The target is a bacterial protein of the nucleotidyltransferase family, or possibly one domain of it.

Target sequence: METIHPDWKEFLRLLVEKNVEFLLVGGHAVAIHGYPRFTSDLDCFFGTAQENCEKLNQVLIEFGFGAIEIGKLKSKPQVFMLGREPFRIDLLNDIDGVEFDQAFFNSIFADFGGIQLRVISRDDLMRNKRASGRKKDLADLEELS

The starting design is a 78-residue minibinder: MKERIITLFLPDIEYDPEDVKKEILKLIKKYGVKNVTEVKVYKKDGILIIEFYVKNGKIGDLEDFIRLIEEKYQKKLR

Backbone model:
Amino acid sequence: METIHPDWKEFLRLLVEKNVEFLLVGGHAVAIHGYPRFTSDLDCFFGTAQENCEKLNQVLIEFGFGAIEIGKLKSKPQVFMLGREPFRIDLLNDIDGVEFDQAFFNSIFADFGGIQLRVISRDDLMRNKRASGRKKDLADLEELS
Amino acid sequence: MKERIITLFLPDIEYDPEDVKKEILKLIKKYGVKNVTEVKVYKKDGILIIEFYVKNGKIGDLEDFIRLIEEKYQKKLR
């Protein structure tokens, strides 16, 4: 377990406390599956059901960013980047090659910075990296295979 | 490829949204940023909001540029 930035820990704790359905994805998910790398962003893939977007907005208000119009949260594909130097929090309503409801069902639980949360499964992470197709994504895919 | 919207939220910004938009458009041209079709900048509840409309972009294609914008407008220390 590695120490994580306090802002990330606060945000993740709020997400869990408010029962927001989300998955940790991206570089931190690759690390959790056994392939550590430097990662400057916290990437959260969230479900766009009405009630979940309402819960996410409660977190955003408490975290100091205010609510996002529900229609925007549901309109795919979007990335909502919460700017906090030196690190950023990215909220994604869509990722390549993976549907949220299936990924959430397939997800695993892991401890991230002392917080128990859901992480994208290895197989779904591989599907995401394959579909994204950048050089770094294909390198990640090779490591995960 | 789909059009993607990337929205950057920067708290505690005192800048005028129209001035920020003009500067971002200049930076896009200066750094040769591709695939950005539109930029919208506005404020809500003290948060500066920058929307990038991106054509044929993949996630992370604008990562370096977004970081540049954050460094320019976000002054908080960690």

The site centres on a target strand running from Pro77 to Leu82, with hydrophobic Phe65 and Ile68 nearby and a following loop that carries Arg84, Glu85 and Arg88. The binder's first strand pairs with the target strand, while its second helix faces the charged loop.

All structures and effects on binding here come from computation, not experiment. Each trial makes one or two swaps in the best binder so far, the incumbent.

## Trial 1: Positions 9 and 70

Do Phe9Leu and Glu70Gln damage the interface? No, they are predicted to benefit binding, and both carry forward. Leu9 keeps the ring's contacts with target Phe65, Ile68, Phe80 and Leu82, so a smaller hydrophobic side chain seems sufficient. Gln70 replaces a salt bridge to target Arg88 with a hydrogen bond and packing. Either swap could account for the gain.

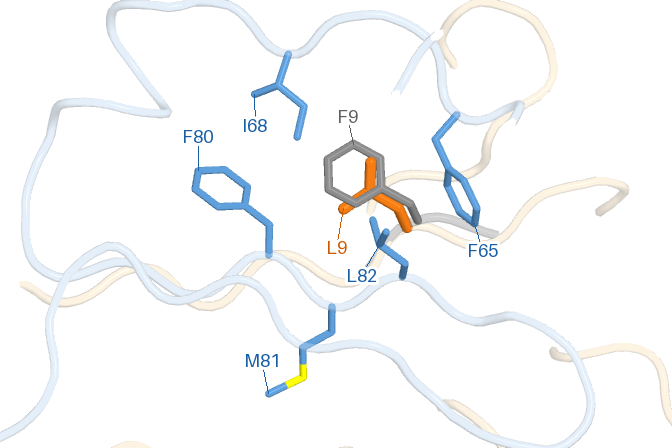
Phe9Leu beside target Phe65, Ile68, Phe80 and Leu82, with the old side chain gray, the new one orange and target residues blue. Each close-up shows one of several predicted models, with close polar atoms joined by dashes; the text follows the consensus of the predictions, so the two can differ.

## Trial 2: Positions 8 and 77

How do Leu8Arg and Leu77Met alter the interaction? It weakens in the model, so the incumbent stays. Arg8 still lies against target Met81 and adds a hydrogen bond to the target's Gly83 backbone, but nearby target Arg88 may repel it. Met77 gives up leucine's packing against target Glu85.

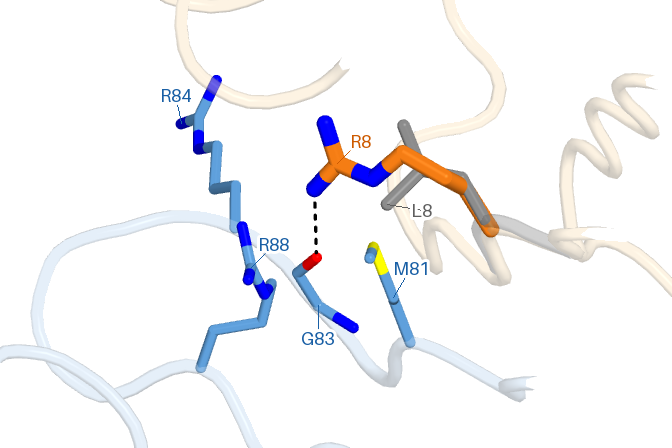
Leu8Arg near target Met81, Gly83 and Arg88.

## Trial 3: Positions 4 and 5

Are Arg4Gln and Ile5Met likely to hurt? No, predicted binding stays about the same, and neither is kept. Gln4 trades a salt bridge with target Asp96 for a hydrogen bond to the backbone of target Pro77. Met5 preserves the strand pairing, which uses backbone atoms.

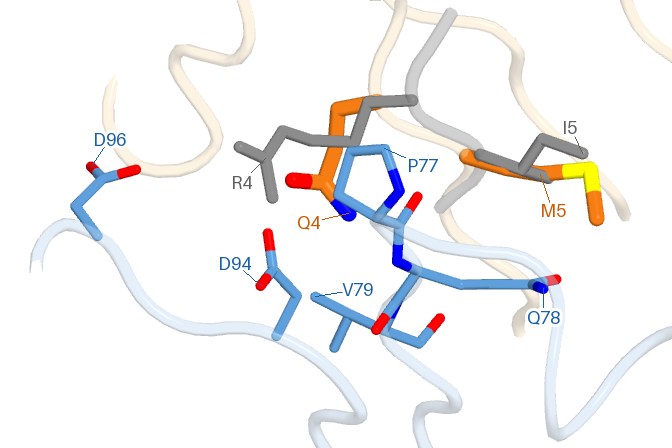
Arg4Gln and Ile5Met beside target Pro77, Gln78 and Asp96.

## Trial 4: Positions 3 and 5

Would Glu3Met with Ile5Met harm the interface? No, binding is expected to hold, leaving the incumbent in place. Binder residue 3 only grazes target Pro77 either way, and Met5 rests against target Gln78 as isoleucine does.

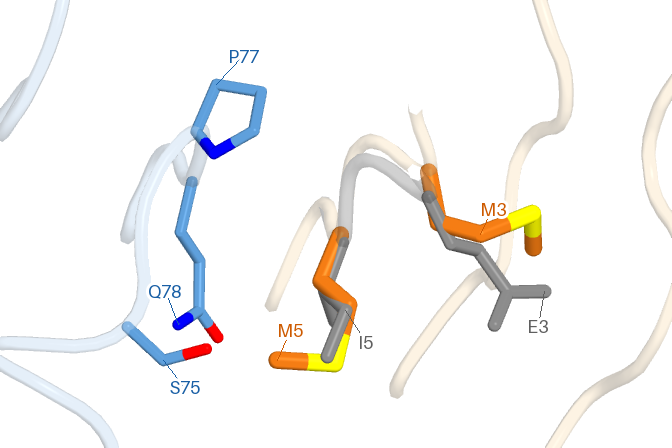
Glu3Met and Ile5Met near target Ser75, Pro77 and Gln78.

## Trial 5: Positions 2 and 9

What do Lys2Glu and Leu9His do to binding? They are predicted to diminish it and are dropped. Glu2 retains the contact with target Pro77. His9 keeps the backbone hydrogen bonds, but both it and binder Thr7 lose touch with target Phe80. A polar ring probably suits this hydrophobic patch less well than leucine.

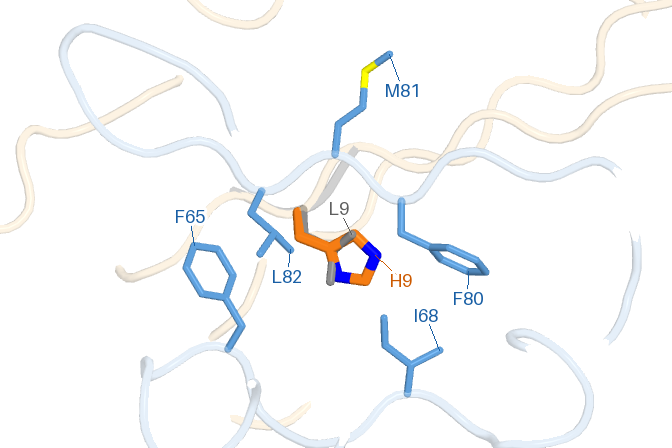
Leu9His among target Phe65, Ile68, Phe80 and Leu82.

## Trial 6: Position 76

Is Lys76Arg likely to hurt the interaction? No, the prediction hardly moves, so lysine stays. It has no lasting target contact, and arginine merely brushes target Glu85.

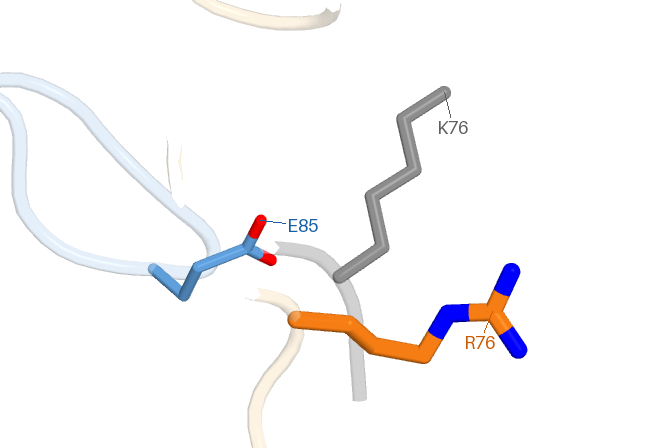
Lys76Arg near target Glu85.

## Trial 7: Positions 5 and 7

Do Ile5Val and Thr7Ile damage the interface? Yes, modelled binding suffers, and both are discarded. The strand pairing survives, as does packing against target Gln78 and Phe80, so the contacts do not explain the loss. Valine's smaller size or the missing threonine hydroxyl might matter.

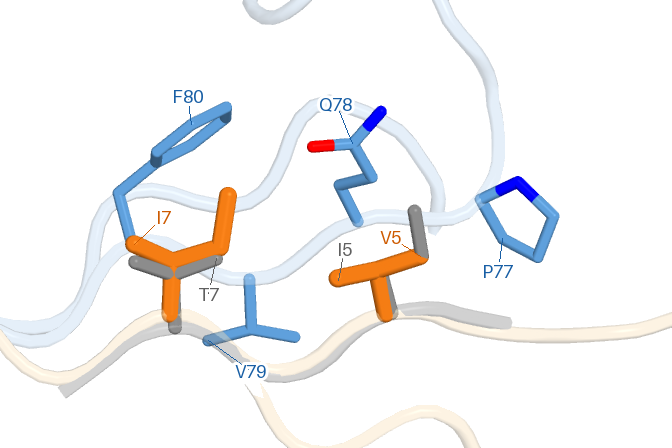
Ile5Val and Thr7Ile along target Pro77 to Phe80.

## Trial 8: Positions 4 and 51

How do Arg4Lys and Glu51Gln change the interaction? They leave it essentially unaltered in the model and are not adopted. Lys4 loses the salt bridge to target Asp96, and Gln51 the one to target Lys72. These pairs may contribute little, as often happens when water competes for charged groups.

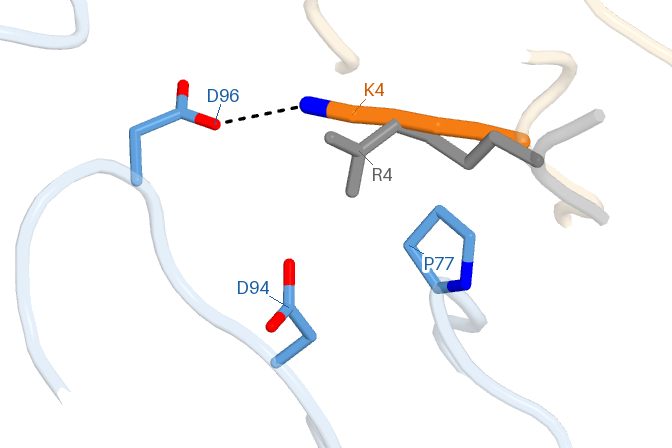
Arg4Lys near target Pro77, Asp94 and Asp96.

## Trial 9: Position 2

Could Lys2Arg weaken binding? No, it is predicted to stay level, and the incumbent stands. Both side chains are long and positive, and both lean on target Pro77.

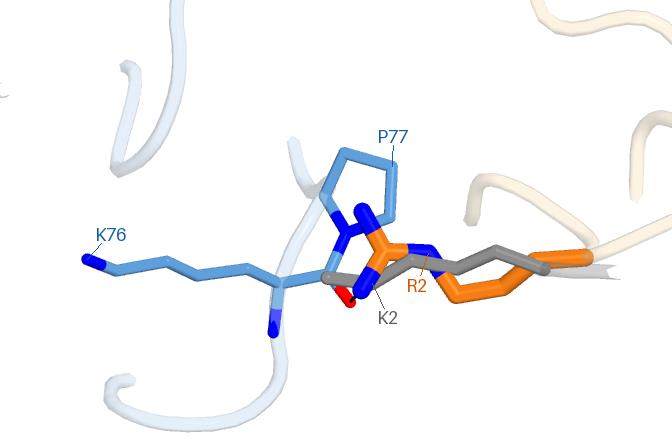
Lys2Arg beside target Lys76 and Pro77.

## Trial 10: Position 61

Does Asp61Asn harm the interface? No, computed binding holds, though the swap is not kept. Neither side chain at this helix position steadily touches the target. Binder Ile59 loses contact with target Val79 at no evident cost.

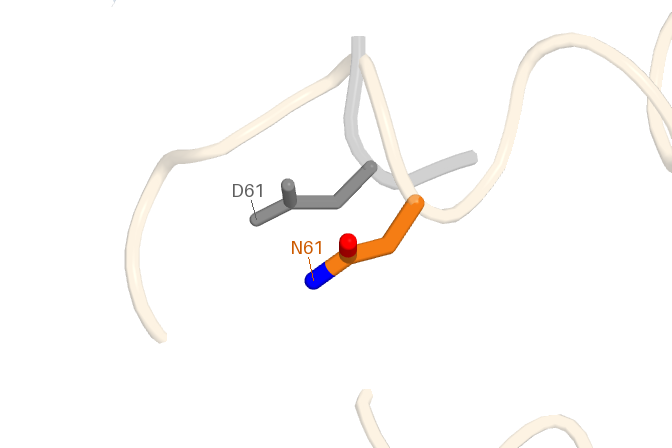
Asp61Asn, with no target residue close enough to draw.

## Trial 11: Positions 8 and 9

What effect do Leu8Ile and Leu9Ile have? Predicted binding falls sharply, so both leucines stay. Ile8 scarcely reaches target Met81, while Ile9 keeps leucine's partners. Isoleucine branches closer to the backbone, which may spoil the fit despite similar hydrophobicity, but neither swap is tested alone.

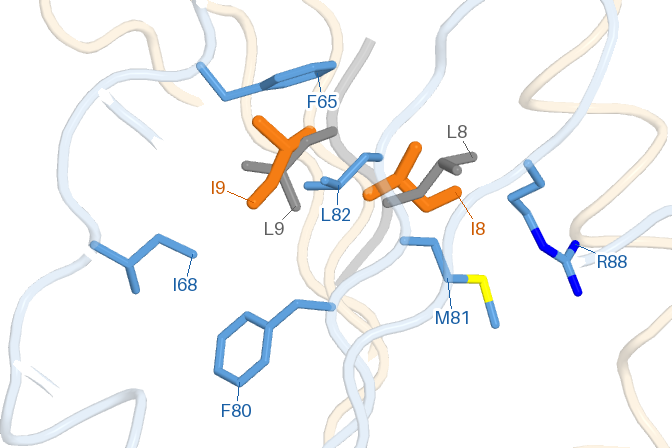
Leu8Ile and Leu9Ile with target Phe65, Phe80, Met81 and Leu82.

## Trial 12: Positions 15 and 74

Are Tyr15His and Gln74Tyr likely to hurt? No, they are expected to help, and both join the incumbent. Tyr74 meets target Gly83 and Arg84 as glutamine does, perhaps offering them a broader surface, and binder Arg67 gains a salt bridge to target Glu85. Binder residue 15 has no stable target contact, though it could act indirectly.

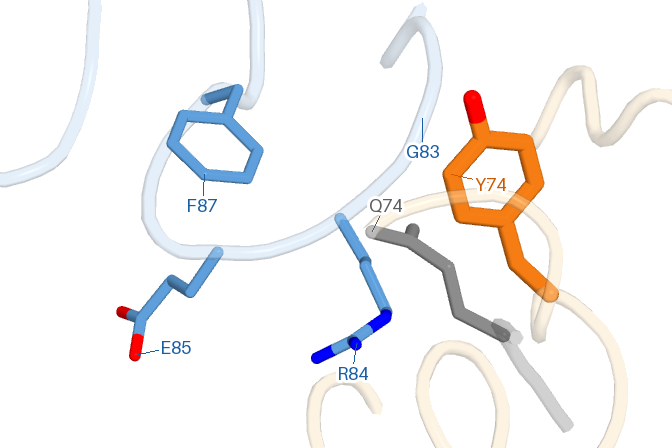
Gln74Tyr beside target Gly83, Arg84, Glu85 and Phe87.

## Trial 13: Positions 70 and 78

Would Gln70Leu and Arg78Met damage the interface? Yes, binding is predicted to suffer, and neither is retained. Leu70 touches target Arg88 but cannot hydrogen bond to it, and it loses contact with target Arg84. Met78 gives up only a glancing contact with target Phe87, making position 70 the likelier cause.

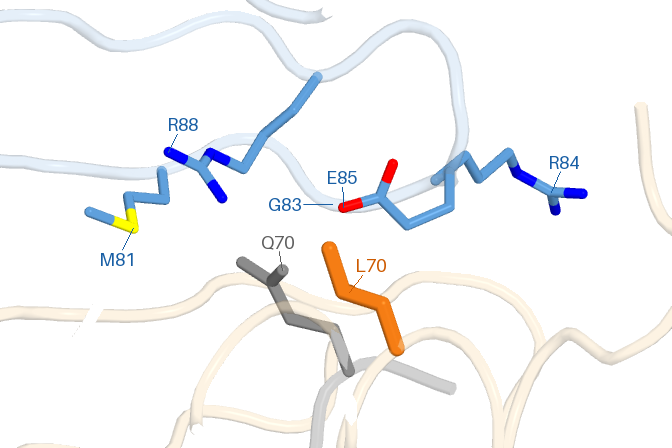
Gln70Leu near target Met81, Arg84 and Arg88.

## Trial 14: Positions 10 and 70

How do Leu10Phe and Gln70Phe alter the interaction? The modelled interaction is diminished, and the incumbent remains. Phe10 still sits against target Gly83. Phe70 spreads across target Met81, Leu82 and Gly83, but the hydrogen bond to target Arg88 disappears, as does binder Arg67's salt bridge to target Glu85. The added packing apparently fails to repay these polar losses.

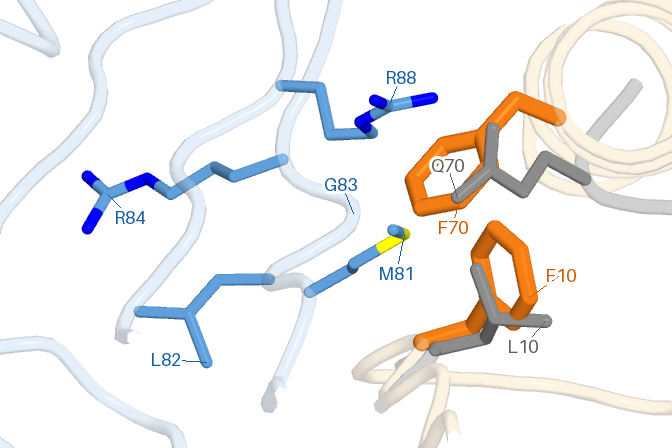
Leu10Phe and Gln70Phe with target Met81, Leu82, Gly83 and Arg88.

## Trial 15: Positions 5 and 74

Might Ile5Val and Tyr74Leu hurt binding? Yes, the prediction worsens, so both are set aside. Val5 keeps its contacts, whereas Leu74 exchanges target Gly83 for Glu85. Binder Ile6 also loses its packing against target Val79, and binder Glu63 its salt bridge to target Arg88. The smaller side chains may loosen the surrounding fit.

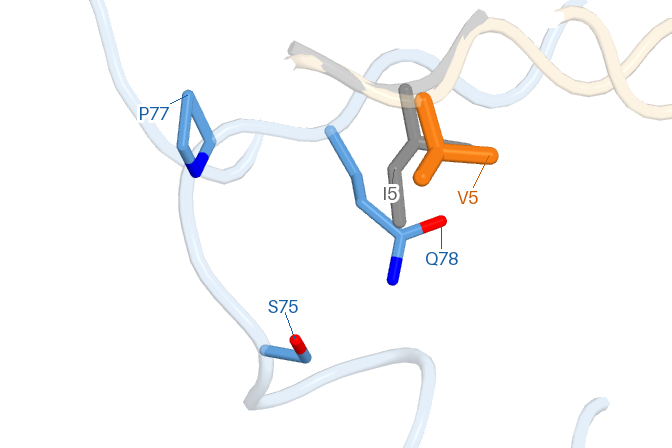
Ile5Val near target Ser75, Pro77 and Gln78.

## Trial 16: Positions 10 and 70

Do Leu10Met and Gln70Glu harm the interface? Yes, computed binding declines, and the pair is dropped. Met10 loses the contact with target Gly83. Glu70 forms a salt bridge with target Arg88, but binder Glu63 loses its own, suggesting that the acids compete for one partner here.

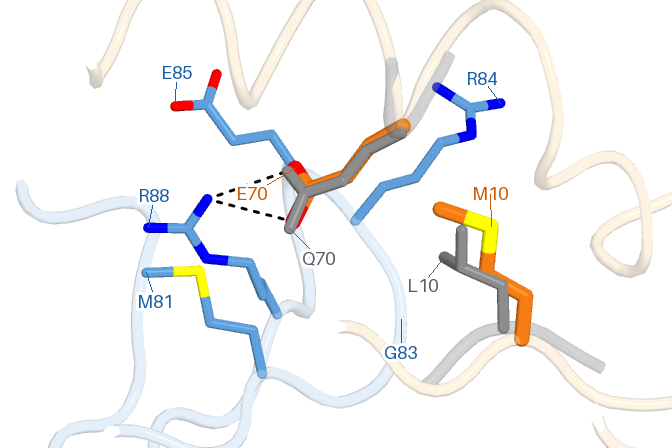
Leu10Met and Gln70Glu near target Gly83, Arg84 and Arg88.

## Trial 17: Position 3

What does Glu3Pro do to the interaction? It is predicted to enhance it and carries forward. Pro3 itself only skims the target, but binder Met1 now settles against target Pro77 and Gln78 and makes a backbone hydrogen bond to target Asp96. Proline restricts the backbone and may favor this arrangement, apparently outweighing contacts lost by binder Lys2, Arg4 and Ile5.

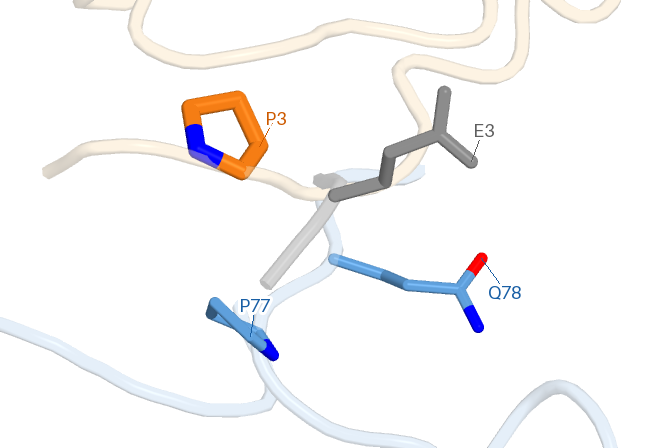
Glu3Pro beside target Pro77 and Gln78, with the old binder laid onto the new pose.

## Trial 18: Positions 70 and 74

Are Gln70Asp and Tyr74Leu likely to hurt? Yes, weaker binding is expected, and neither is kept. Asp70 forms a salt bridge with target Arg88 but sits near target Glu85, which may repel it. Leu74 lacks tyrosine's packing against target Arg84 and Phe87. The binder also shifts, and its Met1 loses its target contacts.

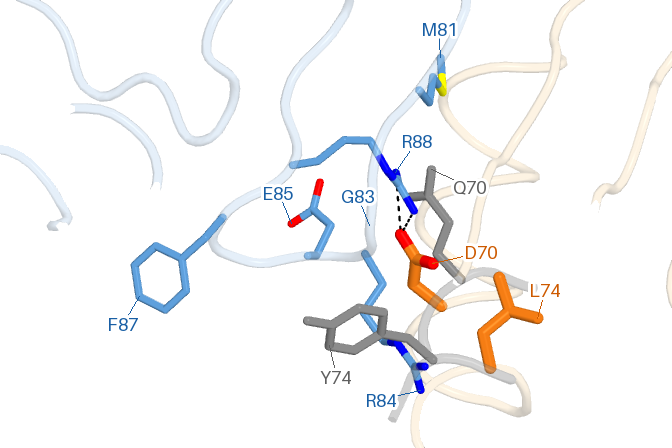
Gln70Asp and Tyr74Leu with target Arg84, Glu85, Phe87 and Arg88.

## Trial 19: Positions 15 and 70

Would His15Tyr and Gln70Glu damage the interface? Yes, predicted binding suffers greatly, and the incumbent stays. Glu70 gains a salt bridge to target Arg88 but leaves target Arg84, while binder Tyr74 loses target Phe87. Binder residue 15 still has no lasting target contact, so these changes may explain only part of so large a drop.

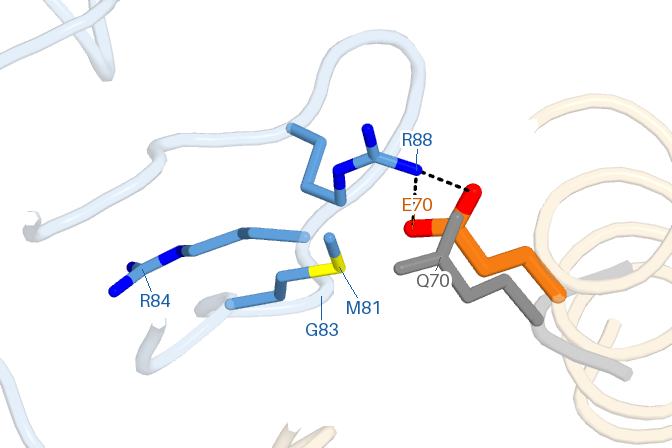
Gln70Glu near target Met81, Gly83, Arg84 and Arg88.

## What the predictions favor

The best design comes from trial 17 and combines Glu3Pro, Phe9Leu, Tyr15His, Glu70Gln and Gln74Tyr. Its interface is modelled with confidence, and it is predicted to bind far better than the start.

Final sequence: MKPRIITLLLPDIEHDPEDVKKEILKLIKKYGVKNVTEVKVYKKDGILIIEFYVKNGKIGDLEDFIRLIQEKYYKKLR

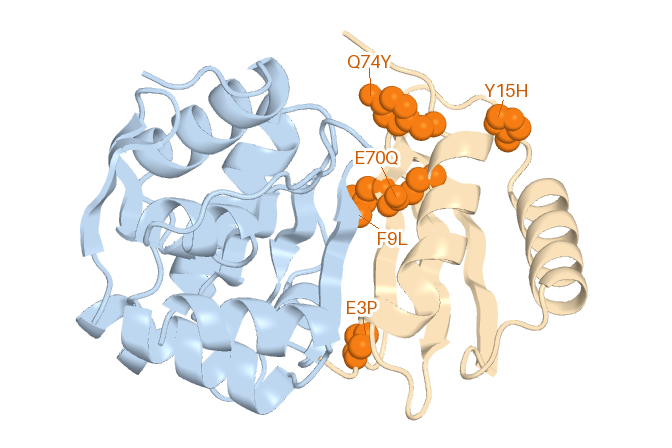
The final complex, with the target pale blue, the binder pale orange and side chains that differ from the start as orange spheres.

The predictions favor a binder strand whose backbone, at residues 4, 5, 7 and 9, pairs with target Pro77, Val79, Met81 and Gly83. Binder Leu8 covers target Met81, and binder Leu9 fits against target Phe65, Ile68 and Leu82. Position 5 accepts isoleucine or methionine, with threonine retained at 7. Ahead of the strand, Pro3 is the only improvement isolated by a single swap.

Facing the target's charged loop, they favor neutral, polar Gln70, which hydrogen bonds to target Arg88, and aromatic Tyr74 against target Arg84 and Phe87. His15 is worth retaining in the binder, although its role is unexplained. The salt bridges from binder positions 4 and 51 appear dispensable.

With the caution that every losing trial changes two residues, the predictions argue against valine at 5, isoleucine at 7 through 9, arginine at 8, histidine at 9, acidic or hydrophobic residues at 70, and leucine at 74.